# Shaping a minibinder against a bacterial DUF1810 protein

The binder covers a surface of a bacterial DUF1810 domain-containing protein where helices meet an exposed loop, mixing tyrosines and aliphatic side chains with polar groups. The starting design is a 64-residue minibinder of three helices. Every structure and effect here comes from prediction, and binding was never measured.

Target sequence: MEKFYSKEKQQKYSVIGIEFEEIPLQRFIAGHSGGIPLCSGYETALDEIRAGFKSSHWIWYIFPQLKGLTSDTVTEYYALDGRKEAEEFLNHEILGKRLAEISSALLGLENSDPVSVFGLVDAYKIRSCMTLFSEISDNDVFDRVLEKFCMGTKDEKTLEILR

Starting binder sequence: MSRERRERIFELFKEFVRIQQQAYEKYGEGFAVTREELERFHEENPEARREYERLTAELRRLLA

The predicted pose of the binder on its target:
Amino acid sequence: MEKFYSKEKQQKYSVIGIEFEEIPLQRFIAGHSGGIPLCSGYETALDEIRAGFKSSHWIWYIFPQLKGLTSDTVTEYYALDGRKEAEEFLNHEILGKRLAEISSALLGLENSDPVSVFGLVDAYKIRSCMTLFSEISDNDVFDRVLEKFCMGTKDEKTLEILR
Amino acid sequence: MSRERRERIFELFKEFVRIQQQAYEKYGEGFAVTREELERFHEENPEARREYERLTAELRRLLA
């Protein structure tokens, strides 16, 4: 993205599109570190998952999904721009390791009901996120979460976008 | 929720990310700015602190 953007370019990025040179993945880094008011960082998210119940707001930057699945503005802000950005997230030495760690924590729960852990809306986000990363990662943790919480069913819209 | 309300919440999330990046550029080491570094940023930049607090209050109202 250019450092000096024309008005036309700025308007093309209207969903996120104010003149701004953002560090790659900074929106996730800010969320993970607890920098978004009224929301929680990664350590709190991990604690809540280990306790078996999501009680605060953090789903968008902890379990991201592909762009194009929803009209929710915050979800689309955090949505990953195609396979390339999803691979960047996965290969980031902190964000990718944390995704694997918190996904493994889900496998440790006795509870396999995603609605009781996440609520209905966020349960859909988990399925979309796990579908995405099961397709691009050699780590089987994402498939195992799908088996445990989603009866092995994948999000077809995510698969369509990846094709 | 109205389109304007949703768009304003989105703009607030972007502003909070921008604030984190500014503090990181000044004090950050490693992965991300710490809470102590963000507090220091705001102590050294009182107008930035006031704007952060104003934006936080606005977000709280929009989410109510």

Each candidate makes substitutions in the template, meaning the best design so far, and is compared with it. Substitutions always refer to binder residues.

## F10H + Q20V

Q: In the binder's first helix, F10 rests against target Y77, and Q20 against target A30 and G35. What do F10H + Q20V do?

A: The pair is predicted to improve binding and becomes the template. H10 keeps the Y77 contact and hydrogen-bonds to the backbone of target T73, while V20 keeps the glutamine's partners. The binder repositions, and its Q21 loses hydrogen bonds to the target backbone. Histidine plausibly suits a site offering both a ring and a polar partner, and valine a small nonpolar patch, but their contributions cannot be separated.

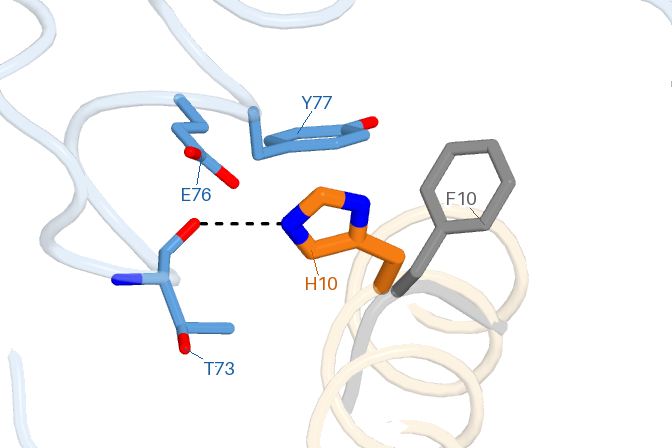
F10H near target T73, E76 and Y77, with the old binder overlaid on the new pose; in close-ups the old side chain is gray, the new one orange and target residues blue. The close-ups each come from a single predicted structure, whose polar contacts are dashed; the text counts only contacts that most of the models share.

## I9V + F13L

Q: Also in the first helix, I9 touches target T73, and F13 nestles among target I36, V74, Y77 and Y78. How does I9V + F13L fare?

A: Predicted binding is about the same, so the template stays. V9 still reaches T73, L13 retains only Y77, and binder Y52 loses its hydrogen bond to target G35. Smaller hydrophobic side chains seem tolerable here, although the lost contacts would suggest a cost.

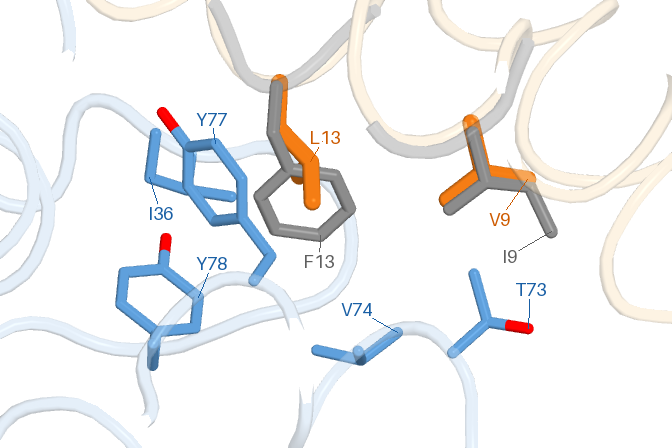
F13L and I9V with target I36, T73, V74, Y77 and Y78.

## M1I + R18P

Q: The binder's N-terminal M1 contacts target T73, and R18, in the first helix, lies against target F20. What follows from M1I + R18P?

A: This is expected to hurt badly and is dropped. The model cannot place the binder reliably. Proline lacks a backbone amide hydrogen and may disrupt the main binding helix, though M1I could contribute.

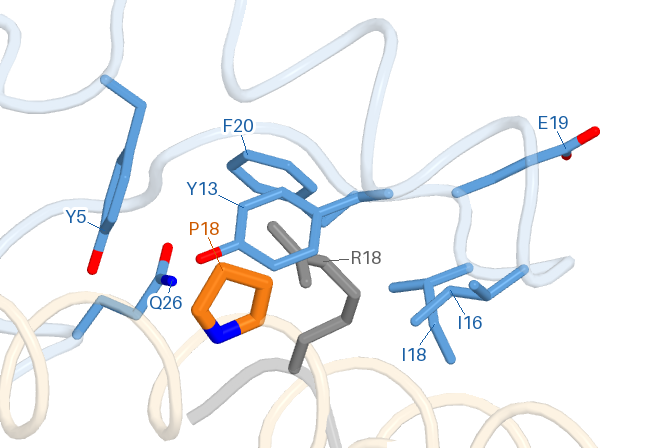
R18P with target residues including I16, I18, F20 and Q26.

## F13M + E25Y

Q: Binder F13 sits among target I36, V74, Y77 and Y78, while E25, late in the first helix, just grazes target K7. What about F13M + E25Y?

A: The candidate is expected to reduce affinity sharply and is discarded. M13 holds only Y77 and Y78, Y25 meets target Q10, Y13 and F20, and binder V33 and L38 let go of target S33. Since F13L shed contacts without an evident penalty, the bulky tyrosine may share the blame.

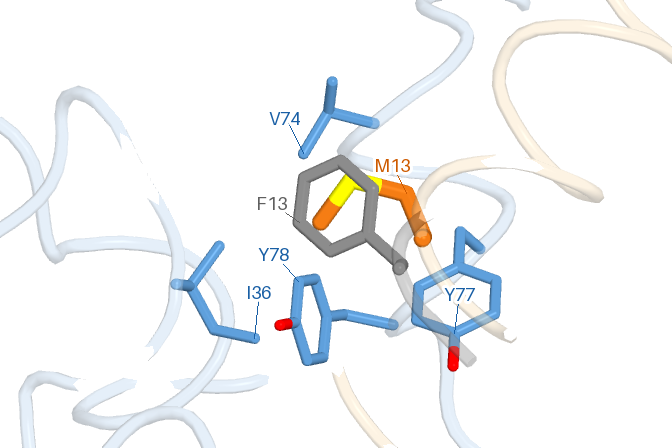
F13M with target I36, V74, Y77 and Y78.

## Y24N + T56S

Q: Y24 in the first helix leans on target K7 and Q10, and T56 in the third on target P37 and L38. Does Y24N + T56S matter?

A: Little change in affinity is expected, and the template stands. The binder resettles, with N24 making no lasting contact and S56 keeping only P37. The lost contacts are probably peripheral.

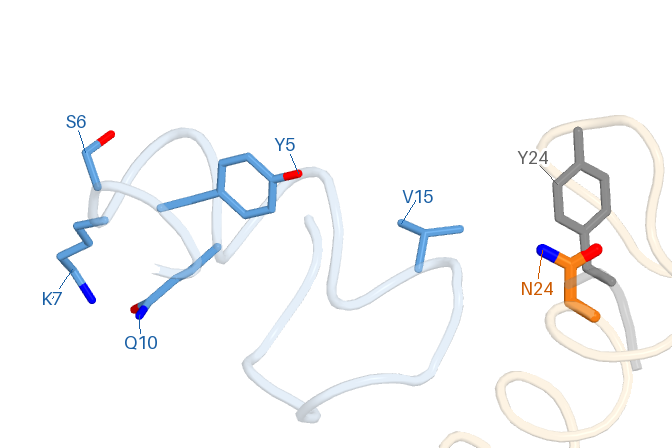
Y24N with target Y5, S6, K7, Q10 and V15.

## F31E + A32P

Q: In the loop after the binder's first helix, F31 contacts target K3, E93 and I94, while A32 brushes target I29 and I94. What is the effect of F31E + A32P?

A: Together they are expected to enhance affinity, and both enter the template. E31 only skims target Q26 and I94, whereas P32 settles against I94 and R98. Proline may stiffen the loop while supplying nonpolar surface, and glutamate may suit a partly exposed position. Neither is tested alone.

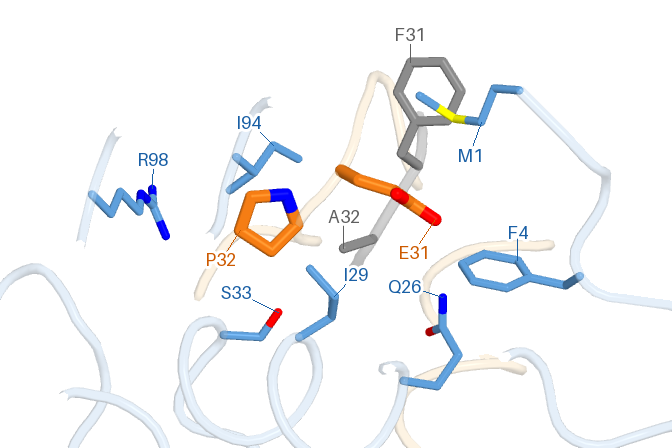
F31E and A32P with target residues including Q26, I29, S33, I94 and R98.

## Q22Y + L63A

Q: Q22 in the first helix lightly touches target S14, and L63, at the end of the third, has no regular partner on the target. What comes of Q22Y + L63A?

A: Binding is predicted to be severely impaired, so neither is kept. Y22 reaches target I16, I18 and F20, while A63 stays clear. The binder moves, and its M1, R6 and I9 all leave target T73. The new hydrophobic contact may pull the helix from a better seat, and losing leucine could also loosen the binder's fold.

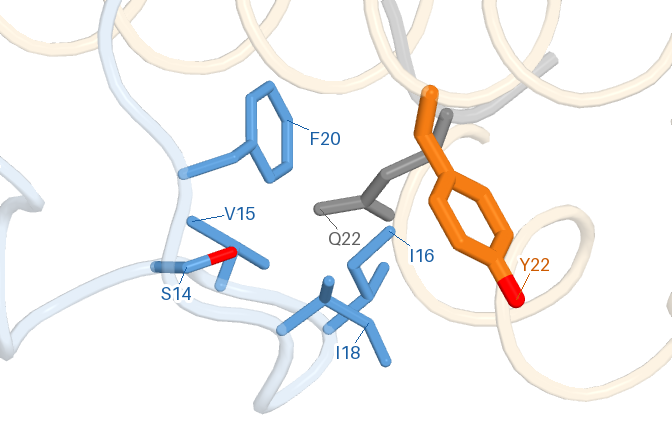
Q22Y with target S14, V15, I16, I18 and F20.

## R6L + F13E

Q: Within the first helix, R6 lies on target T73, and F13 contacts target I36, V74, Y77 and Y78. How does R6L + F13E compare?

A: It is expected to hurt greatly and is set aside. No dependable binding arrangement emerges. Burying a carboxylate among hydrophobic side chains is a likely cause, although the loss of arginine may add to it.

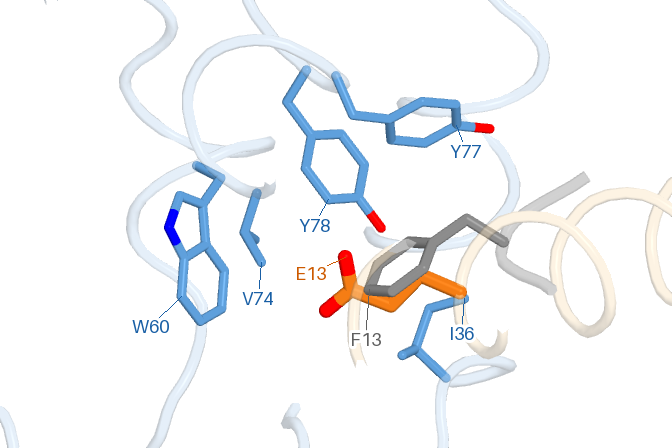
F13E with target I36, W60, V74, Y77 and Y78.

## F16D + Y52L

Q: F16 in the first helix and Y52 in the third both touch target P37, and Y52 hydrogen-bonds to the backbone of target G35. What happens with F16D + Y52L?

A: A steep reduction in affinity is expected, and the template is unchanged. The binder's placement becomes uncertain. Aromatic rings pair well with proline, so removing both, losing the hydroxyl and introducing a charge probably undoes the hold on this target loop.

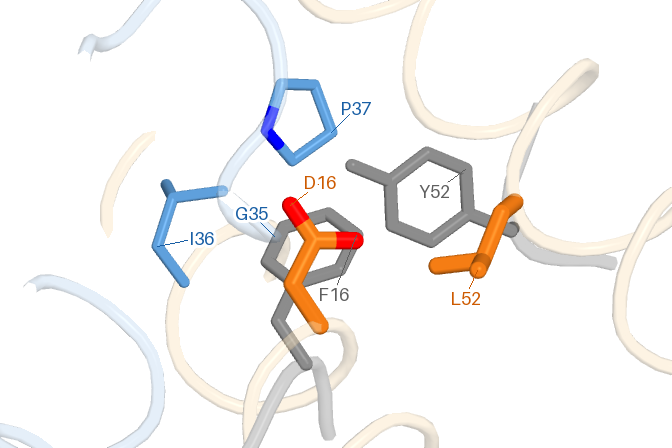
F16D and Y52L with target G35, I36 and P37.

## K14I + E47K

Q: K14 in the first helix contacts target Y77, while E47 in the third makes no persistent target contact. What do K14I + E47K bring?

A: They are predicted to impair binding heavily and are not adopted. I14 keeps Y77 and adds target Y13, I16, I18 and F20, while K47 remains unengaged. The binder again moves, taking M1, R6 and I9 off target T73. The resemblance to the Q22Y candidate suggests that this hydrophobic patch competes with a more useful arrangement.

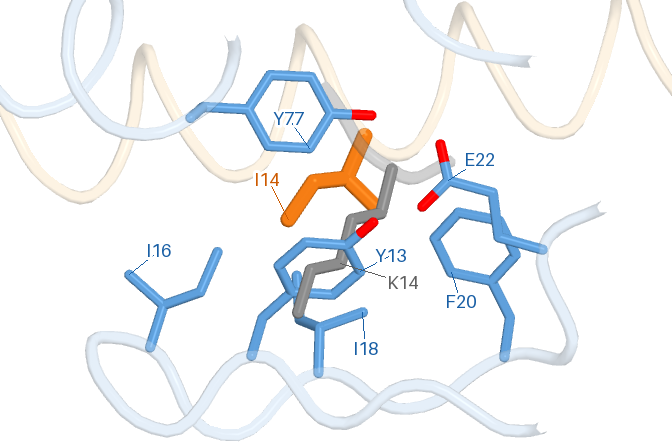
K14I with target Y13, I16, I18, F20, E22 and Y77.

## H10N + E25P

Q: Binder H10 hydrogen-bonds to the backbone of target T73 and touches E76 and Y77, whereas E25 has no stable target partner. Where does H10N + E25P lead?

A: The pair is expected to hurt substantially and is rejected. The prediction gives no trustworthy complex. Asparagine can donate a hydrogen bond but lacks histidine's ring, and proline may distort the end of the first helix. Either could be responsible.

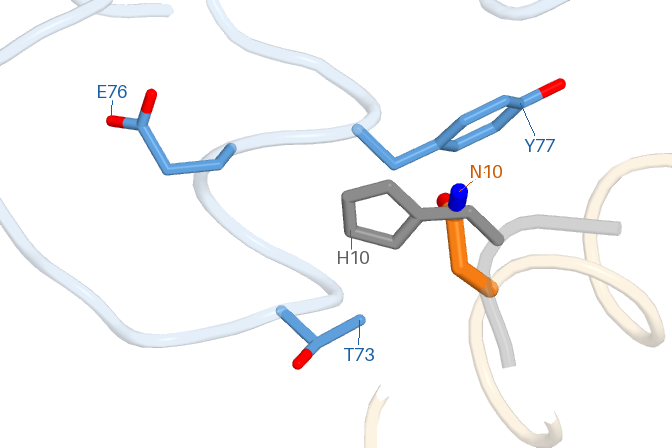
H10N with target T73, E76 and Y77.

## Q22D + E25D

Q: Late in the first helix, Q22 grazes target S14 and E25 is largely free of the target. What is the result of Q22D + E25D?

A: The substitutions are expected to reduce affinity, so the template remains. D22 makes no lasting contact and D25 only brushes target K12. The contacts explain little, but aspartate favors helices less than either original residue and might weaken this one.

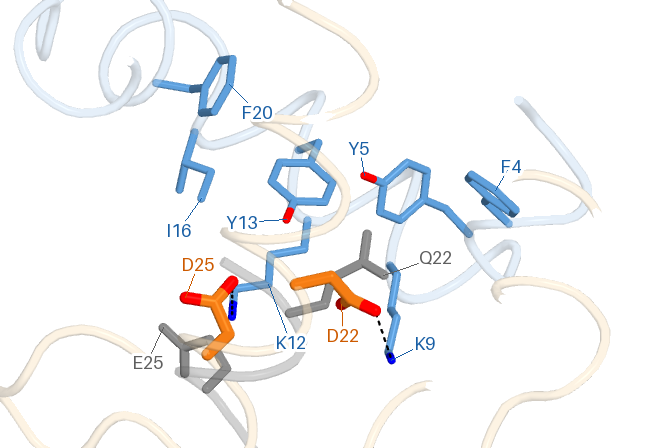
E25D and Q22D with target residues including K9, K12, Y13 and I16.

## N45H + A48V

Q: Neither N45, in the loop before the third helix, nor A48, within that helix, consistently contacts the target. How does N45H + A48V do?

A: Predicted binding is essentially unchanged, and the candidate is not carried forward. Both new residues stay off the target, which probably explains the tolerance. Binder P32 gains a contact with target I29, to no evident benefit.

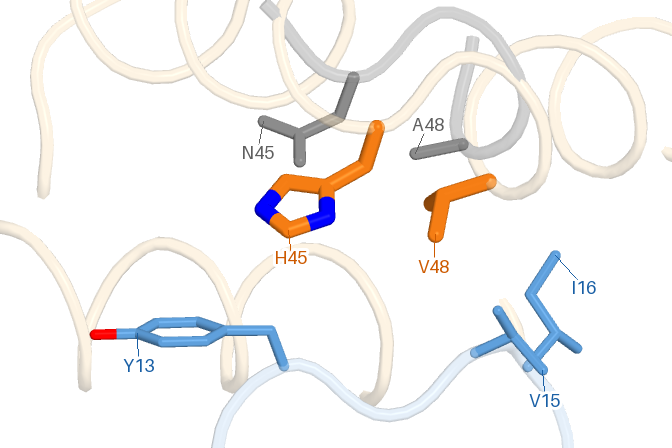
A48V and N45H with target Y13, V15 and I16.

## G30A + R60E

Q: G30, in the binder's first loop, has no settled target contact, and R60 in the third helix skims target L38. What do G30A + R60E change?

A: They are expected to help, and this candidate becomes the template. Binder A30 now touches target K3, and E60 rests against target L38, although binder V33 loses a backbone hydrogen bond to target S33. Alanine may restrain the loop, and glutamate's methylenes may fit the leucine better. The gain belongs to the pair.

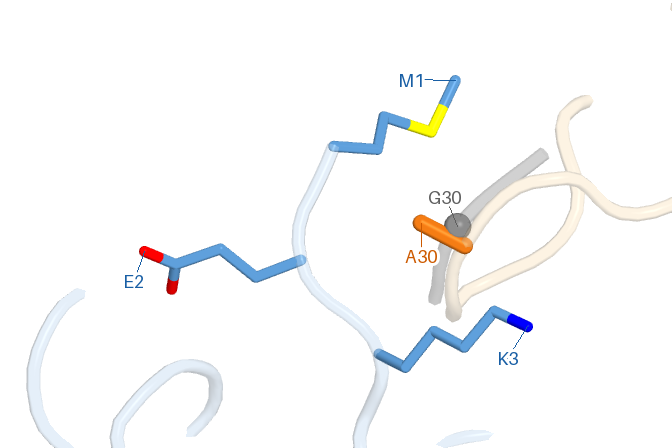
G30A near target M1, E2 and K3, with the old binder overlaid on the new pose.

## I9V + T56S

Q: Binder I9 touches target T73, and T56 touches target P37 and L38. What if I9V + T56S removes a methyl group from each?

A: No appreciable effect on binding is predicted, and the template is retained. The binder adjusts its position, V9 keeps T73, and S56 keeps P37 but loses L38. As in the earlier candidates with these substitutions, the methyl groups appear dispensable.

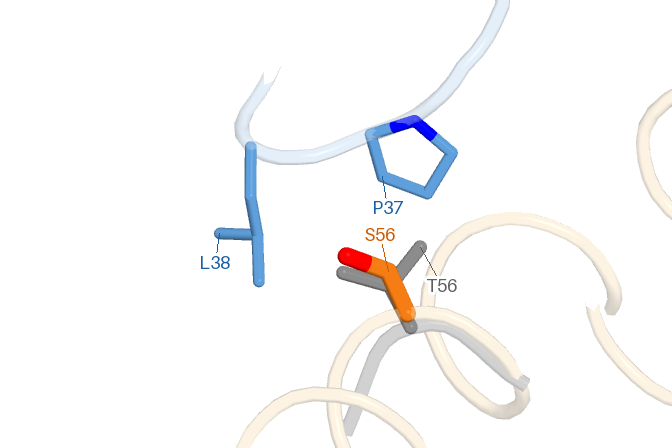
T56S with target P37 and L38.

## R18H + Q21L

Q: In the first helix, R18 just reaches target E21, and Q21 lies against target F20 and Q26. How does R18H + Q21L turn out?

A: It is predicted to impair binding markedly and is left behind. The binder moves, H18 grazes target Y13 and F20, and L21 retains only Q26. Long polar side chains may suit this partly charged edge better, but the contacts do not account for so large an effect.

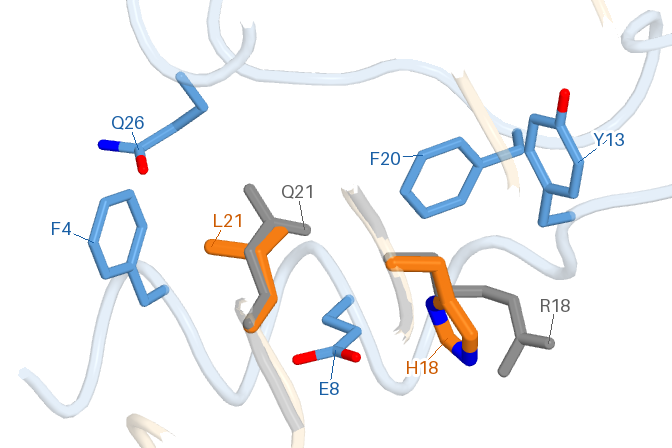
Q21L and R18H near target F4, E8, Y13, F20 and Q26, with the old binder overlaid on the new pose.

## F16L + T56N

Q: Binder F16 and T56 both contact target P37, and T56 also reaches target L38. What is the outcome of F16L + T56N?

A: This is expected to hurt, and the template stays. Both new residues touch P37, but the L38 contact disappears. Serine at binder position 56 lost that contact without a penalty, so the missing aromatic ring or asparagine's polar amide is the likelier cause.

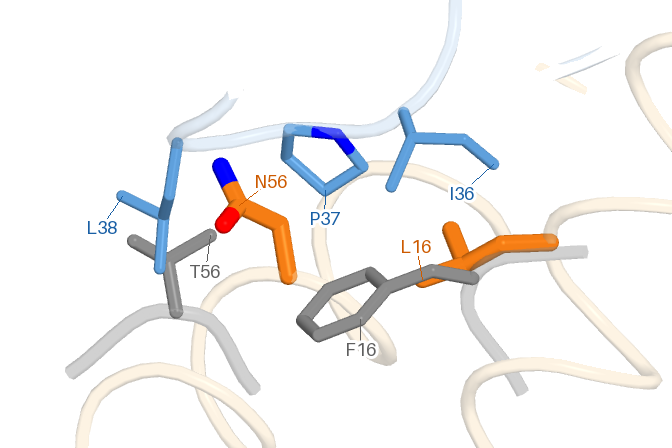
T56N and F16L with target I36, P37 and L38.

## The final design

The best design is the G30A + R60E candidate, carrying F10H + Q20V + G30A + F31E + A32P + R60E. It is predicted to improve binding greatly over the start, and its interface is modelled with confidence.

Final binder sequence: MSRERRERIHELFKEFVRIVQQAYEKYGEAEPVTREELERFHEENPEARREYERLTAELERLLA

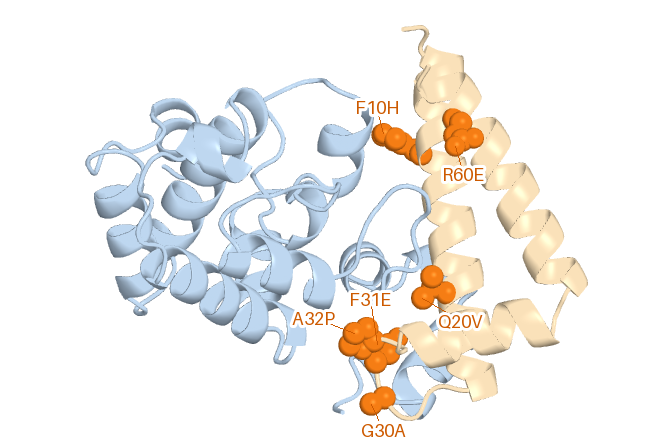
The final complex, with the target pale blue, the binder pale orange and side chains that differ from the start as orange spheres.

## What this target wants

The predictions favor a first helix seated along target T73 to Y78. Binder position 10 suits a ring that can hydrogen-bond to the T73 backbone, and position 13 a hydrophobic side chain, either phenylalanine or leucine. Binder R6 forms a salt bridge with target E76, while valines at binder positions 17 and 20 cover target A30.

Around target G35 to L38, the models favor aromatic F16 and Y52 on the binder, threonine or serine at 56, and L59 and E60 against the target leucine. In the binder loop they favor A30, an E31 that hydrogen-bonds to target Q26, and P32 against target I94 and R98.

Because substitutions came in pairs, the warnings are inferences. The predictions disfavor proline in the first helix, aspartates near its end, and acidic residues at binder positions 13 and 16. They also disfavor hydrophobic additions at binder positions 14, 22 and 25 that reach toward target F20, where extra contacts accompany weaker predicted binding.